# Mutating a nanobody against ribosomal protein bL17

A lysine projecting from a β-strand, its long hydrocarbon stem tipped with positive charge, marks a site on the large ribosomal subunit protein bL17 of Mesomycoplasma hyopneumoniae. Around it lie histidines, aliphatic side chains and an arginine-bearing loop.

Target sequence: MANPHQIYRHDAAWDRQVFRSLATSLILHGHIKTTLDRAKRLRSVVEKLITKAKKNDLAARRQILSFLYGQKTKAGIKVMPYLFNKVAPRYQERNGGYTRIVRIPSRLGDNSKMAIIELV

Starting nanobody: QVQLVESGGGLVQPGGSLRLSCVASGFTFSSYRRYEEGWFRQAPGKEREGLSRIDGNDDSDTSYSDSVKGRFTISRDNAKNTVYLQMNSLKPEDTAVYYCARLDEIGGGIIFEAYWGQGTQVTVSS

Co-folded model of the target and the binder:
């Protein structure tokens, strides 16, 4: 039998890339559908990013820039200006609770627990 | 703009039945994108949960959460742009605000536009 630990160990870099992509997508589009486990982890990631963006200082901008991918809205607005000028201002009078996870039924024959995570 | 309007909520005794309706209007969908419609609920102090879904292009492709399977039935009348939730054998724990939703796939099976109704209250008590 293969070493179970070895089967899982290389996922850290891939896992980070996945969550960078999911966070970028959630910020740009406001809603994503993913597994429940990923949605729970993504909630922590994105809420920290939004809290950081609310501070809107140079350190916050550098940290967020290093994490998010350079994707754009449908209107062509880059994710960084979108986060700082549109998303974070919605939550200036709120501390946390910027996302909602909604469990959804899987398609027939699917065993994956699925969820929608969205900005509120 | 897309609007979803729920109706049919109210007060009912345990064991009773209600039928919720969700009328959709104003949607403009110019692509071959997949979509689905569904019913959700949120009880006080709890997170919103999905109860049932129906595929946008195949009325027989339906699914239910374990908490409502066998008691609730989703259906659709495409001529009226209306989705229904038939709720039978209602229990006090079914008390919640019920929402319909439409989820339009935008890209890659992950990114969706979500449209929510305003909700209709269902209360199950003696």
């Amino acid at each position: 039998m293969a070493n179970p630990h070895q089967i899982y160990r290389h996922d850290a870099a891939w896992d980070r890339q996945v969550f960078r992509s999911l966070a970028t997508s959630l910020i740009l589009h406001g809603h994503i559908k993913t597994t429940l486990d990923r949605a729970k982890r993504l909630r922590s990631v994105v809420e920290k990013l939004i809290t950081k963006a609310k501070k809107n200082d140079l350190a916050a901008r550098r940290q967020i820039l290093s994490f998010l991918y350079g994707q754009k809205t449908k209107a062509g607005i880059k994710v960084m200006p979108y986060l700082f000028n549109k998303v974070a201002p919605r939550y200036q009078e709120r501390n946390g609770g910027y996302t909602r996870i909604v469990r959804i039924p899987s398609r027939l024959g699917d065993n994956s627990k699925m969820a929608i995570i969205e900005l509120v | 703009q897309v609007q979803l309007v729920e109706s049919g909520g109210g007060l009912v005794q345990p064991g009773g039945s209600l039928r919720l309706s969700c009328v959709a209007s104003g949607f403009t969908f110019s692509s071959y994108r997949r979509y689905e419609e569904g019913w959700f609920r949120q009880a006080p102090g709890k997170e919103r949960e999905g109860l049932s879904r129906i595929d946008g292009n195949d009325d027989s492709d339906t699914s239910y959460s374990d908490s409502v399977k066998g008691r609730f039935t989703i259906s659709r009348d495409n001529a009226k742009n209306t989705v229904y939730l038939q709720m039978n054998s209602l229990k006090p724990e079914d008390t919640a605000v019920y929402y319909c939703a439409r989820l339009d796939e935008i890209g890659g099976g992950i990114i969706f536009e979500a449209y929510w109704g305003q909700g209709t209250q269902v209360t199950v008590s003696s």

All structures and outcomes here were computed, with each variant judged by a score for its predicted interface, and none was confirmed by experiment. Numbering runs sequentially along each chain, not by an antibody scheme, and residues belong to the nanobody unless assigned to the target. Each variant was compared with the parent sequence, meaning the best design up to that point.

(1) The first variant had tyrosine in place of Arg34, a CDR1 residue lying near the like-charged target Arg107. Computed binding went down. The complex could not be modelled reliably, so it was unclear why removing an apparent repulsion did not help.

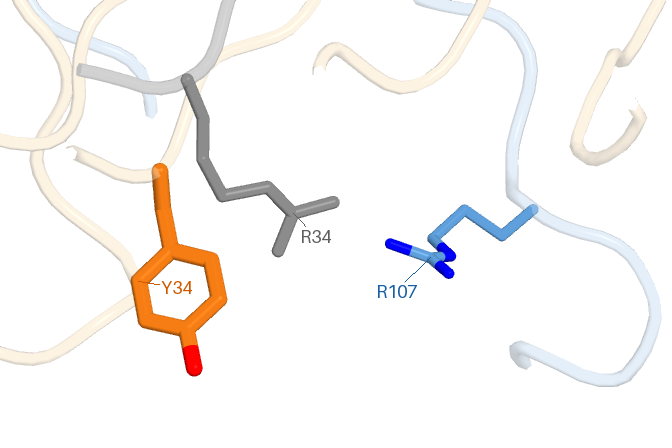
Tyrosine (orange) in place of Arg34 (gray), with target Arg107 (blue). These views use one predicted model apiece and draw its polar contacts as dashes; a bond that most other predictions lack is treated as absent in the text.

(2) In CDR3, tryptophan replaced Ile110, whose backbone hydrogen-bonded to that of target Lys33, and tyrosine replaced Ile111, which rested against target Ser25 and His29. The pair was inferior by the score. The binding geometry became uncertain; one or both rings may have been too bulky beside the target helix.

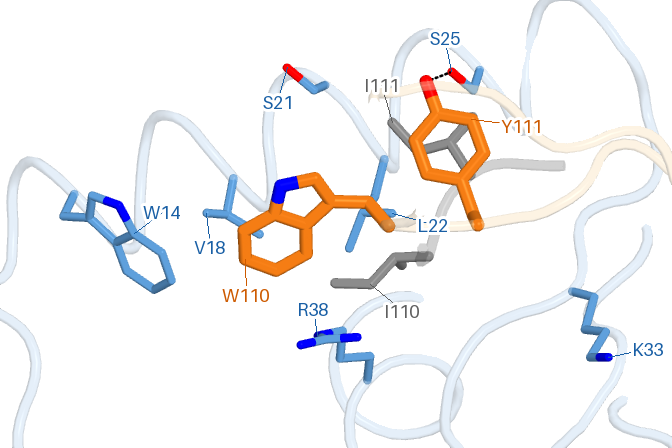
Tryptophan 110 and tyrosine 111, with the parent overlaid on the new pose, among target residues including Leu22, Ser25 and Lys33.

(3) Proline was put in place of Glu113, the CDR3 partner of target Lys74 in a salt bridge. This variant was expected to be a weaker binder. No dependable structure emerged, though proline would both remove the charge and restrict the backbone.

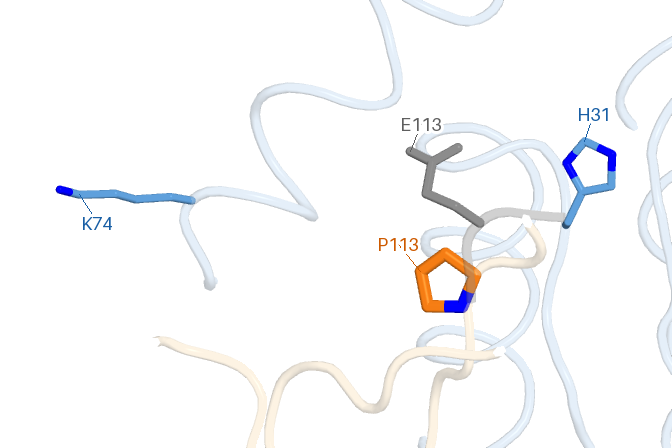
Proline in place of Glu113, with target His31 and Lys74.

(4) Tyrosines replaced two CDR3 residues: Gly109, which only grazed target Lys33, and Ala114, which lay against target His31. Computed binding fell. The nanobody's placement was doubtful, and neither mutation could be blamed individually.

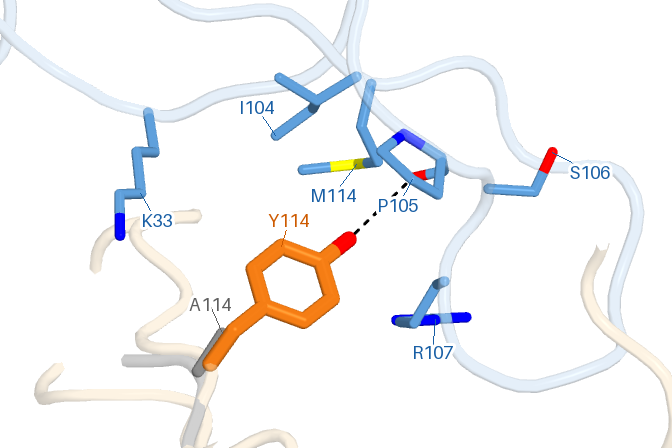
Tyrosine in place of Ala114, with the parent overlaid on the new pose, among target residues including Lys33, Ile104 and Arg107.

(5) Glutamate in place of Arg34, near target Arg107, was combined with leucine in place of Glu113, which paired with target Lys74. The result was inferior by the score. Its contacts were too uncertain to interpret, but both positions had now twice been changed without benefit.

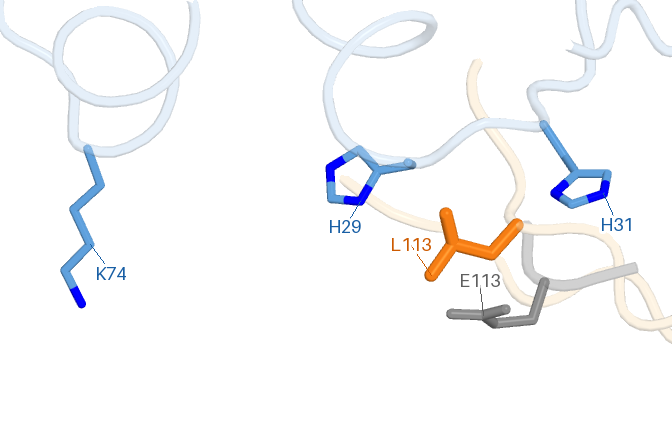
Leucine in place of Glu113, with target His29, His31 and Lys74.

(6) Tyrosine took the place of Arg53 in CDR2, another positive residue close to target Arg107. A weaker binder was predicted, with no trustworthy model of the complex. As at position 34, the arginine may have contributed something that outweighed the repulsion.

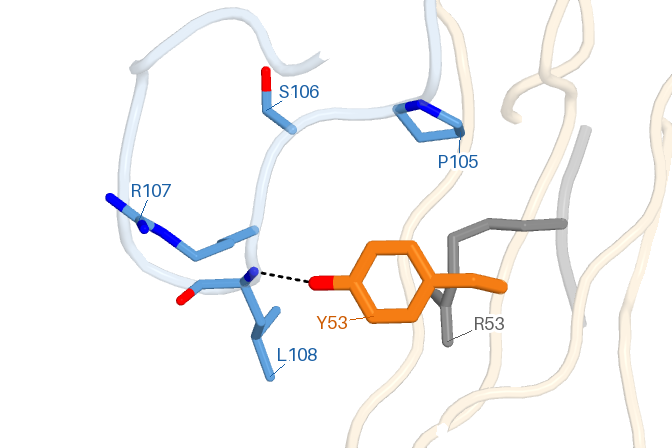
Tyrosine in place of Arg53, with the target loop from Pro105 to Leu108.

(7) Glutamines replaced Ile111, which touched target Ser25 and His29, and Phe112, which leaned on target Lys33. Computed binding went down. The prediction settled on no clear arrangement, but a loss of nonpolar surface from CDR3 was a plausible cause.

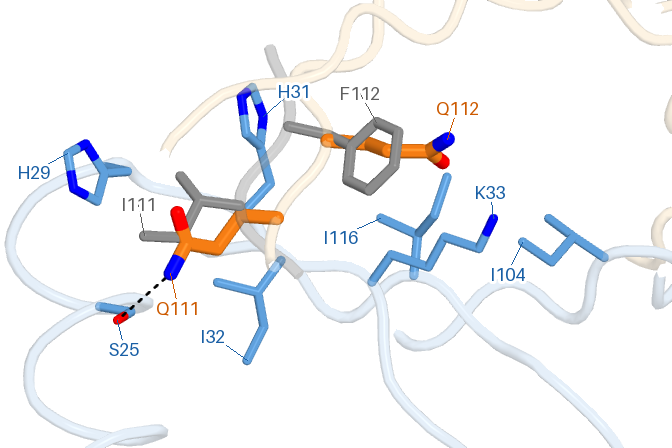
Glutamines in place of Ile111 and Phe112, with target residues including Ser25, His29 and Lys33.

(8) Leucine was introduced in place of Ala114, whose methyl group met target His31. The variant was superior by the score and became the parent sequence. Leu114 kept that contact, probably covering more of the ring. The rest of CDR3 also shifted: Glu105 formed a salt bridge with target Lys33, Gly109 took over the backbone hydrogen bond from Ile110, and Ile110 replaced Ile111 against target His29. The gain could have come from either the local packing or this rearrangement.

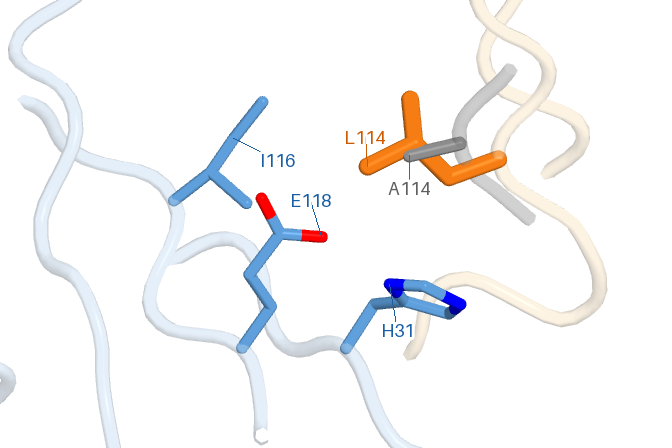
Leucine in place of Ala114, with target His31, Ile116 and Glu118.

(9) Methionine replaced Glu37, a CDR1 residue with no persistent target contact. Computed binding was essentially unchanged, and the mutation was not kept. Met37 also stayed clear of the target. Elsewhere, salt bridges appeared from Glu36 to target Arg107 and from Glu49 to target Arg103, perhaps offsetting the loss of the Glu105 and Gly109 bonds to target Lys33.

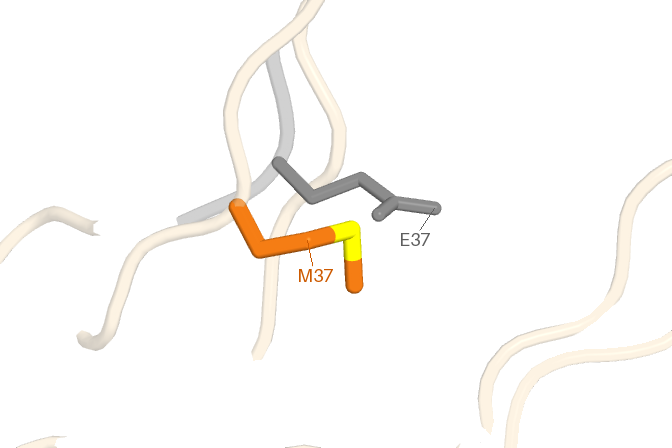
Methionine in place of Glu37, with no target residue near enough to draw.

(10) Leucine was put in place of Gly109, then bonded backbone to backbone with target Lys33. The variant was about level by the score, so the parent sequence stood. Leu109 merely brushed the lysine and the backbone bond returned to Ile110, while Leu103 lost contact with target Ile116. In this loop the added side chain apparently found little to grip.

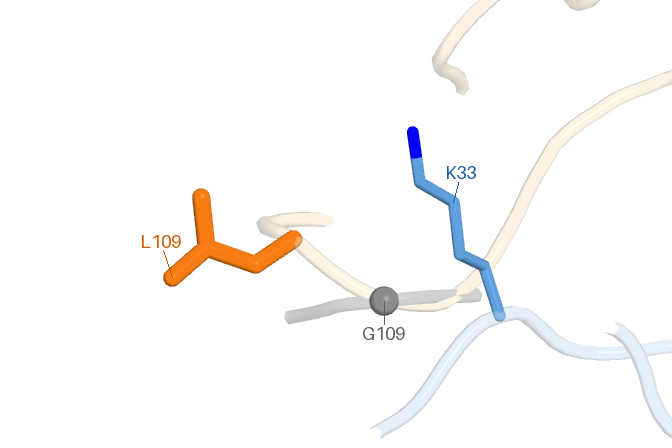
Leucine in place of Gly109, with target Lys33.

(11) Valine replaced Ile111, which in this parent lay across target His31, Ile32, Lys33 and Ile116. Predicted binding hardly moved, and isoleucine was retained. Val111 sat against target His29 instead, and Ile110 regained the backbone bond to target Lys33. The loop seemed able to adopt alternative arrangements of similar merit.

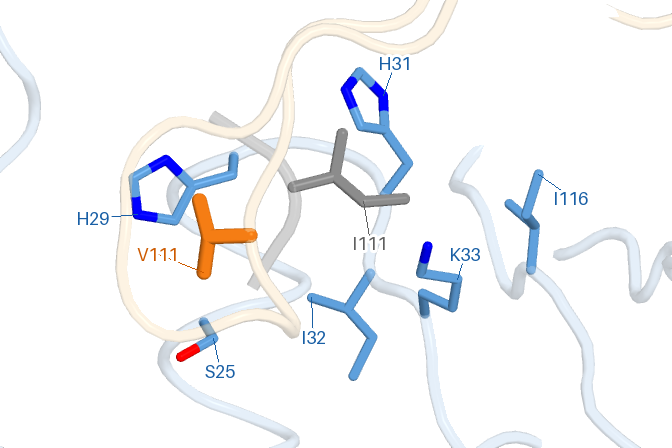
Valine in place of Ile111, with target residues including His29, His31, Ile32 and Lys33.

(12) Proline in place of Ile110, then touching target His29, was paired with isoleucine in place of Phe112, which lay against target Lys74 and hydrogen-bonded to it through the backbone. Computed binding went up, and both mutations were carried forward. Pro110 nestled against target Leu22 and Ile32 and made the backbone bond to target Lys33. Ile112 covered target His31, Ile32, Lys33 and Ile116, while Ile111 returned to target Ser25 and His29. Proline may have stiffened the loop while isoleucine fitted the strand surface, but their contributions were not separated.

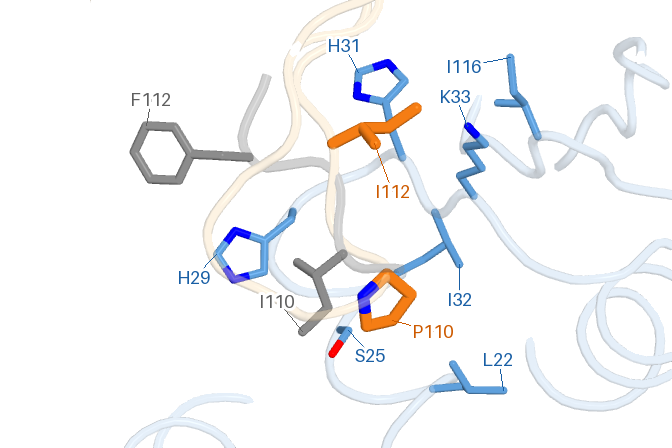
Proline in place of Ile110 and isoleucine in place of Phe112, with target residues including Leu22, His31, Ile32, Lys33 and Ile116.

(13) Leucine replaced its isomer Ile112, which contacted target His31, Ile32, Lys33 and Ile116. This variant was expected to be a weaker binder. Leu112 lost target Ile32 while keeping the other neighbors, and framework Trp116 parted from target Val102. Since size and hydrophobicity were nearly equal, the branching of the side chain probably mattered.

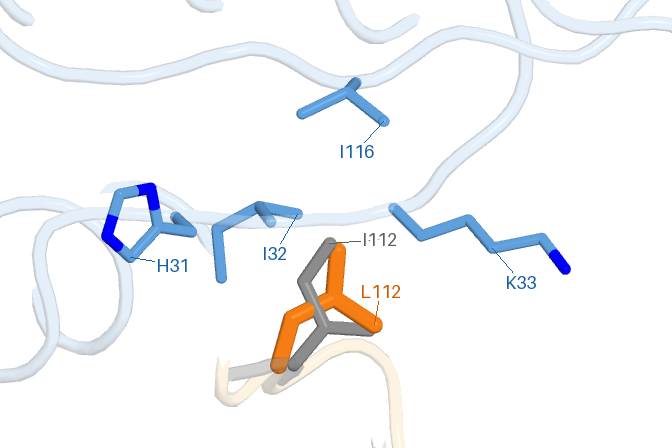
Leucine in place of Ile112, with target His31, Ile32, Lys33 and Ile116.

(14) Aspartate replaced Gly107 and lysine replaced Glu113, CDR3 positions that had no lasting target contact in this parent. The score was much the same, and neither mutation was adopted. Neither new side chain engaged the target, which may explain the tolerance. Glu113 had still held a salt bridge when variants 3 and 5 altered it.

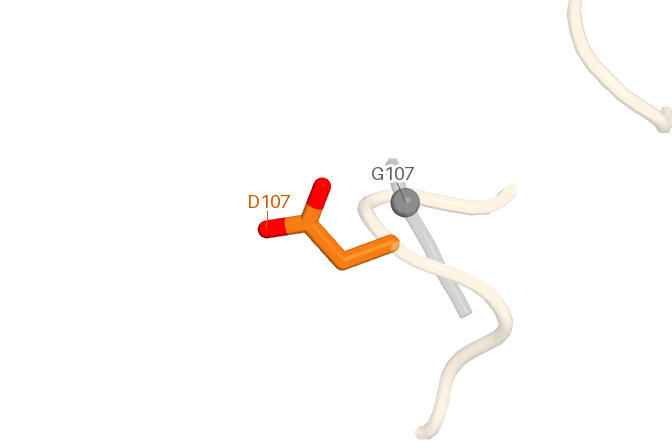
Aspartate in place of Gly107, with no target residue within drawing range.

(15) Leucine was again put in place of Gly109, which by now made no steady contact with the target. The variant was superior by the score and became the parent sequence. Leu109 packed against target Lys33, presumably along its hydrocarbon stem, and Leu103 reached target Ile104. The contrast with variant 10 suggested that the loop containing Pro110 and Ile112 positioned this leucine more usefully.

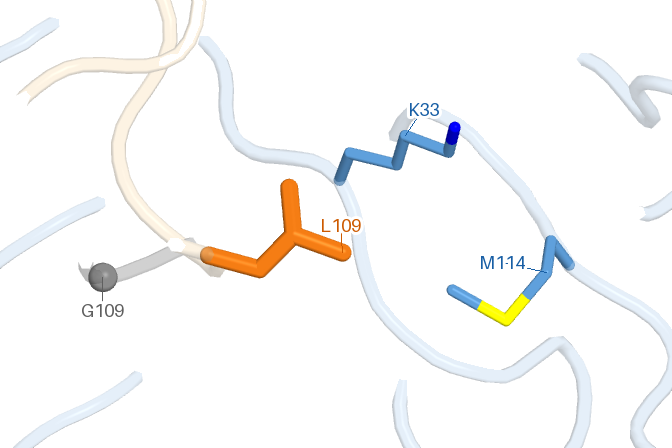
Leucine in place of Gly109, with target Lys33 and Met114.

(16) Alanine took the place of Glu36, the CDR1 residue salt-bridged to target Lys33. Computed binding dropped sharply. No convincing bound arrangement remained, suggesting that this charge pair anchored the nanobody.

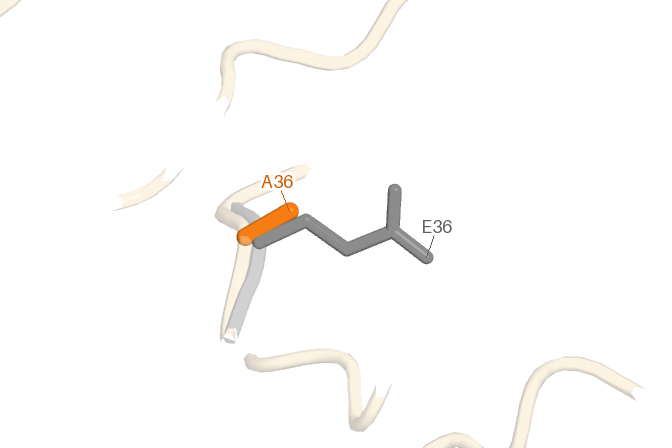
Alanine in place of Glu36, with the parent overlaid on the new pose and no target residue close enough to show.

(17) Lysine replaced Asp61 of CDR2, which hydrogen-bonded to the backbone of target Leu108, and aspartate replaced Leu109, which lay against target Lys33. A far weaker binder was predicted. Lys61 found no stable partner, Asp109 hydrogen-bonded to target Ser25, and Asp55 lost a salt bridge to target Arg107. Added positive charge near the basic target loop, lost nonpolar packing, or both could have been responsible.

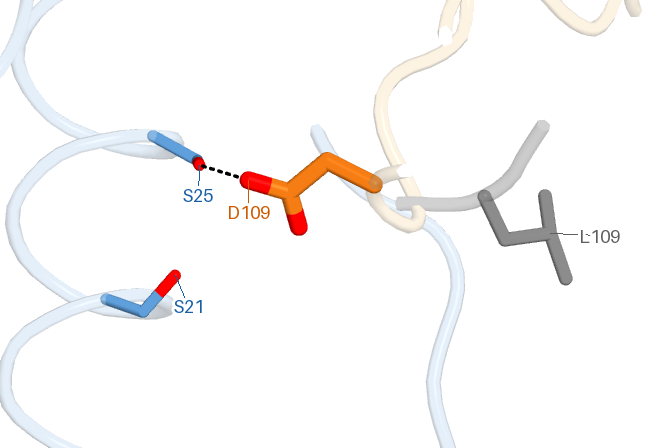
Aspartate in place of Leu109, with the parent overlaid on the new pose, alongside target Ser21 and Ser25.

The best design was variant 15, which carried Leu109, Pro110, Ile112 and Leu114. It was far superior to the starting nanobody by the score, although its interface was predicted with only moderate confidence.

Final sequence: QVQLVESGGGLVQPGGSLRLSCVASGFTFSSYRRYEEGWFRQAPGKEREGLSRIDGNDDSDTSYSDSVKGRFTISRDNAKNTVYLQMNSLKPEDTAVYYCARLDEIGGLPIIELYWGQGTQVTVSS

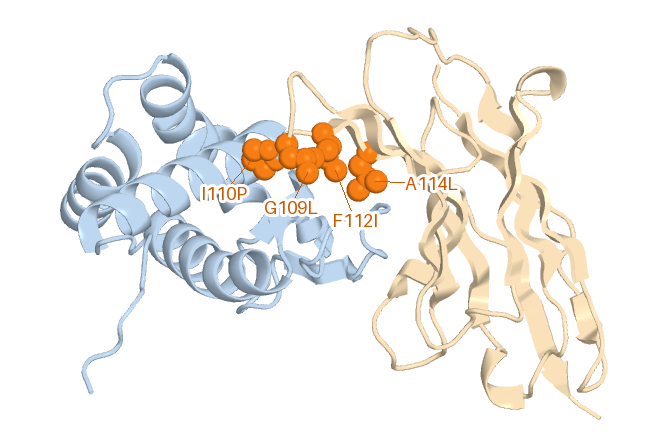
The final complex, with the target in pale blue, the nanobody in pale orange and the mutated side chains as orange spheres.

The predictions favored a binder that surrounded target Lys33 with a carboxylate at position 36, a backbone hydrogen bond from position 110 and, in a suitably arranged loop, leucine at 109. They also favored an aliphatic CDR3 surface: Pro110 against target Leu22 and Ile32, a β-branched residue at 111 beside target His29, isoleucine rather than leucine at 112, and leucine at 114 over target His31 and Ile116.

Around this core, the modelled interface placed Asp55 and Asp61 against the target's Arg107 loop, Phe40 on target Val102, Ile104 and Ile116, and Trp116 in a hydrogen bond with target Glu118, though none of these was mutated on its own. The predictions argued against removing Glu36, against the paired aromatic or polar substitutions tried at contacting CDR3 positions, and against combining Lys61 with Asp109. They also gave no support to replacing Arg34 or Arg53 merely because a like charge lay nearby.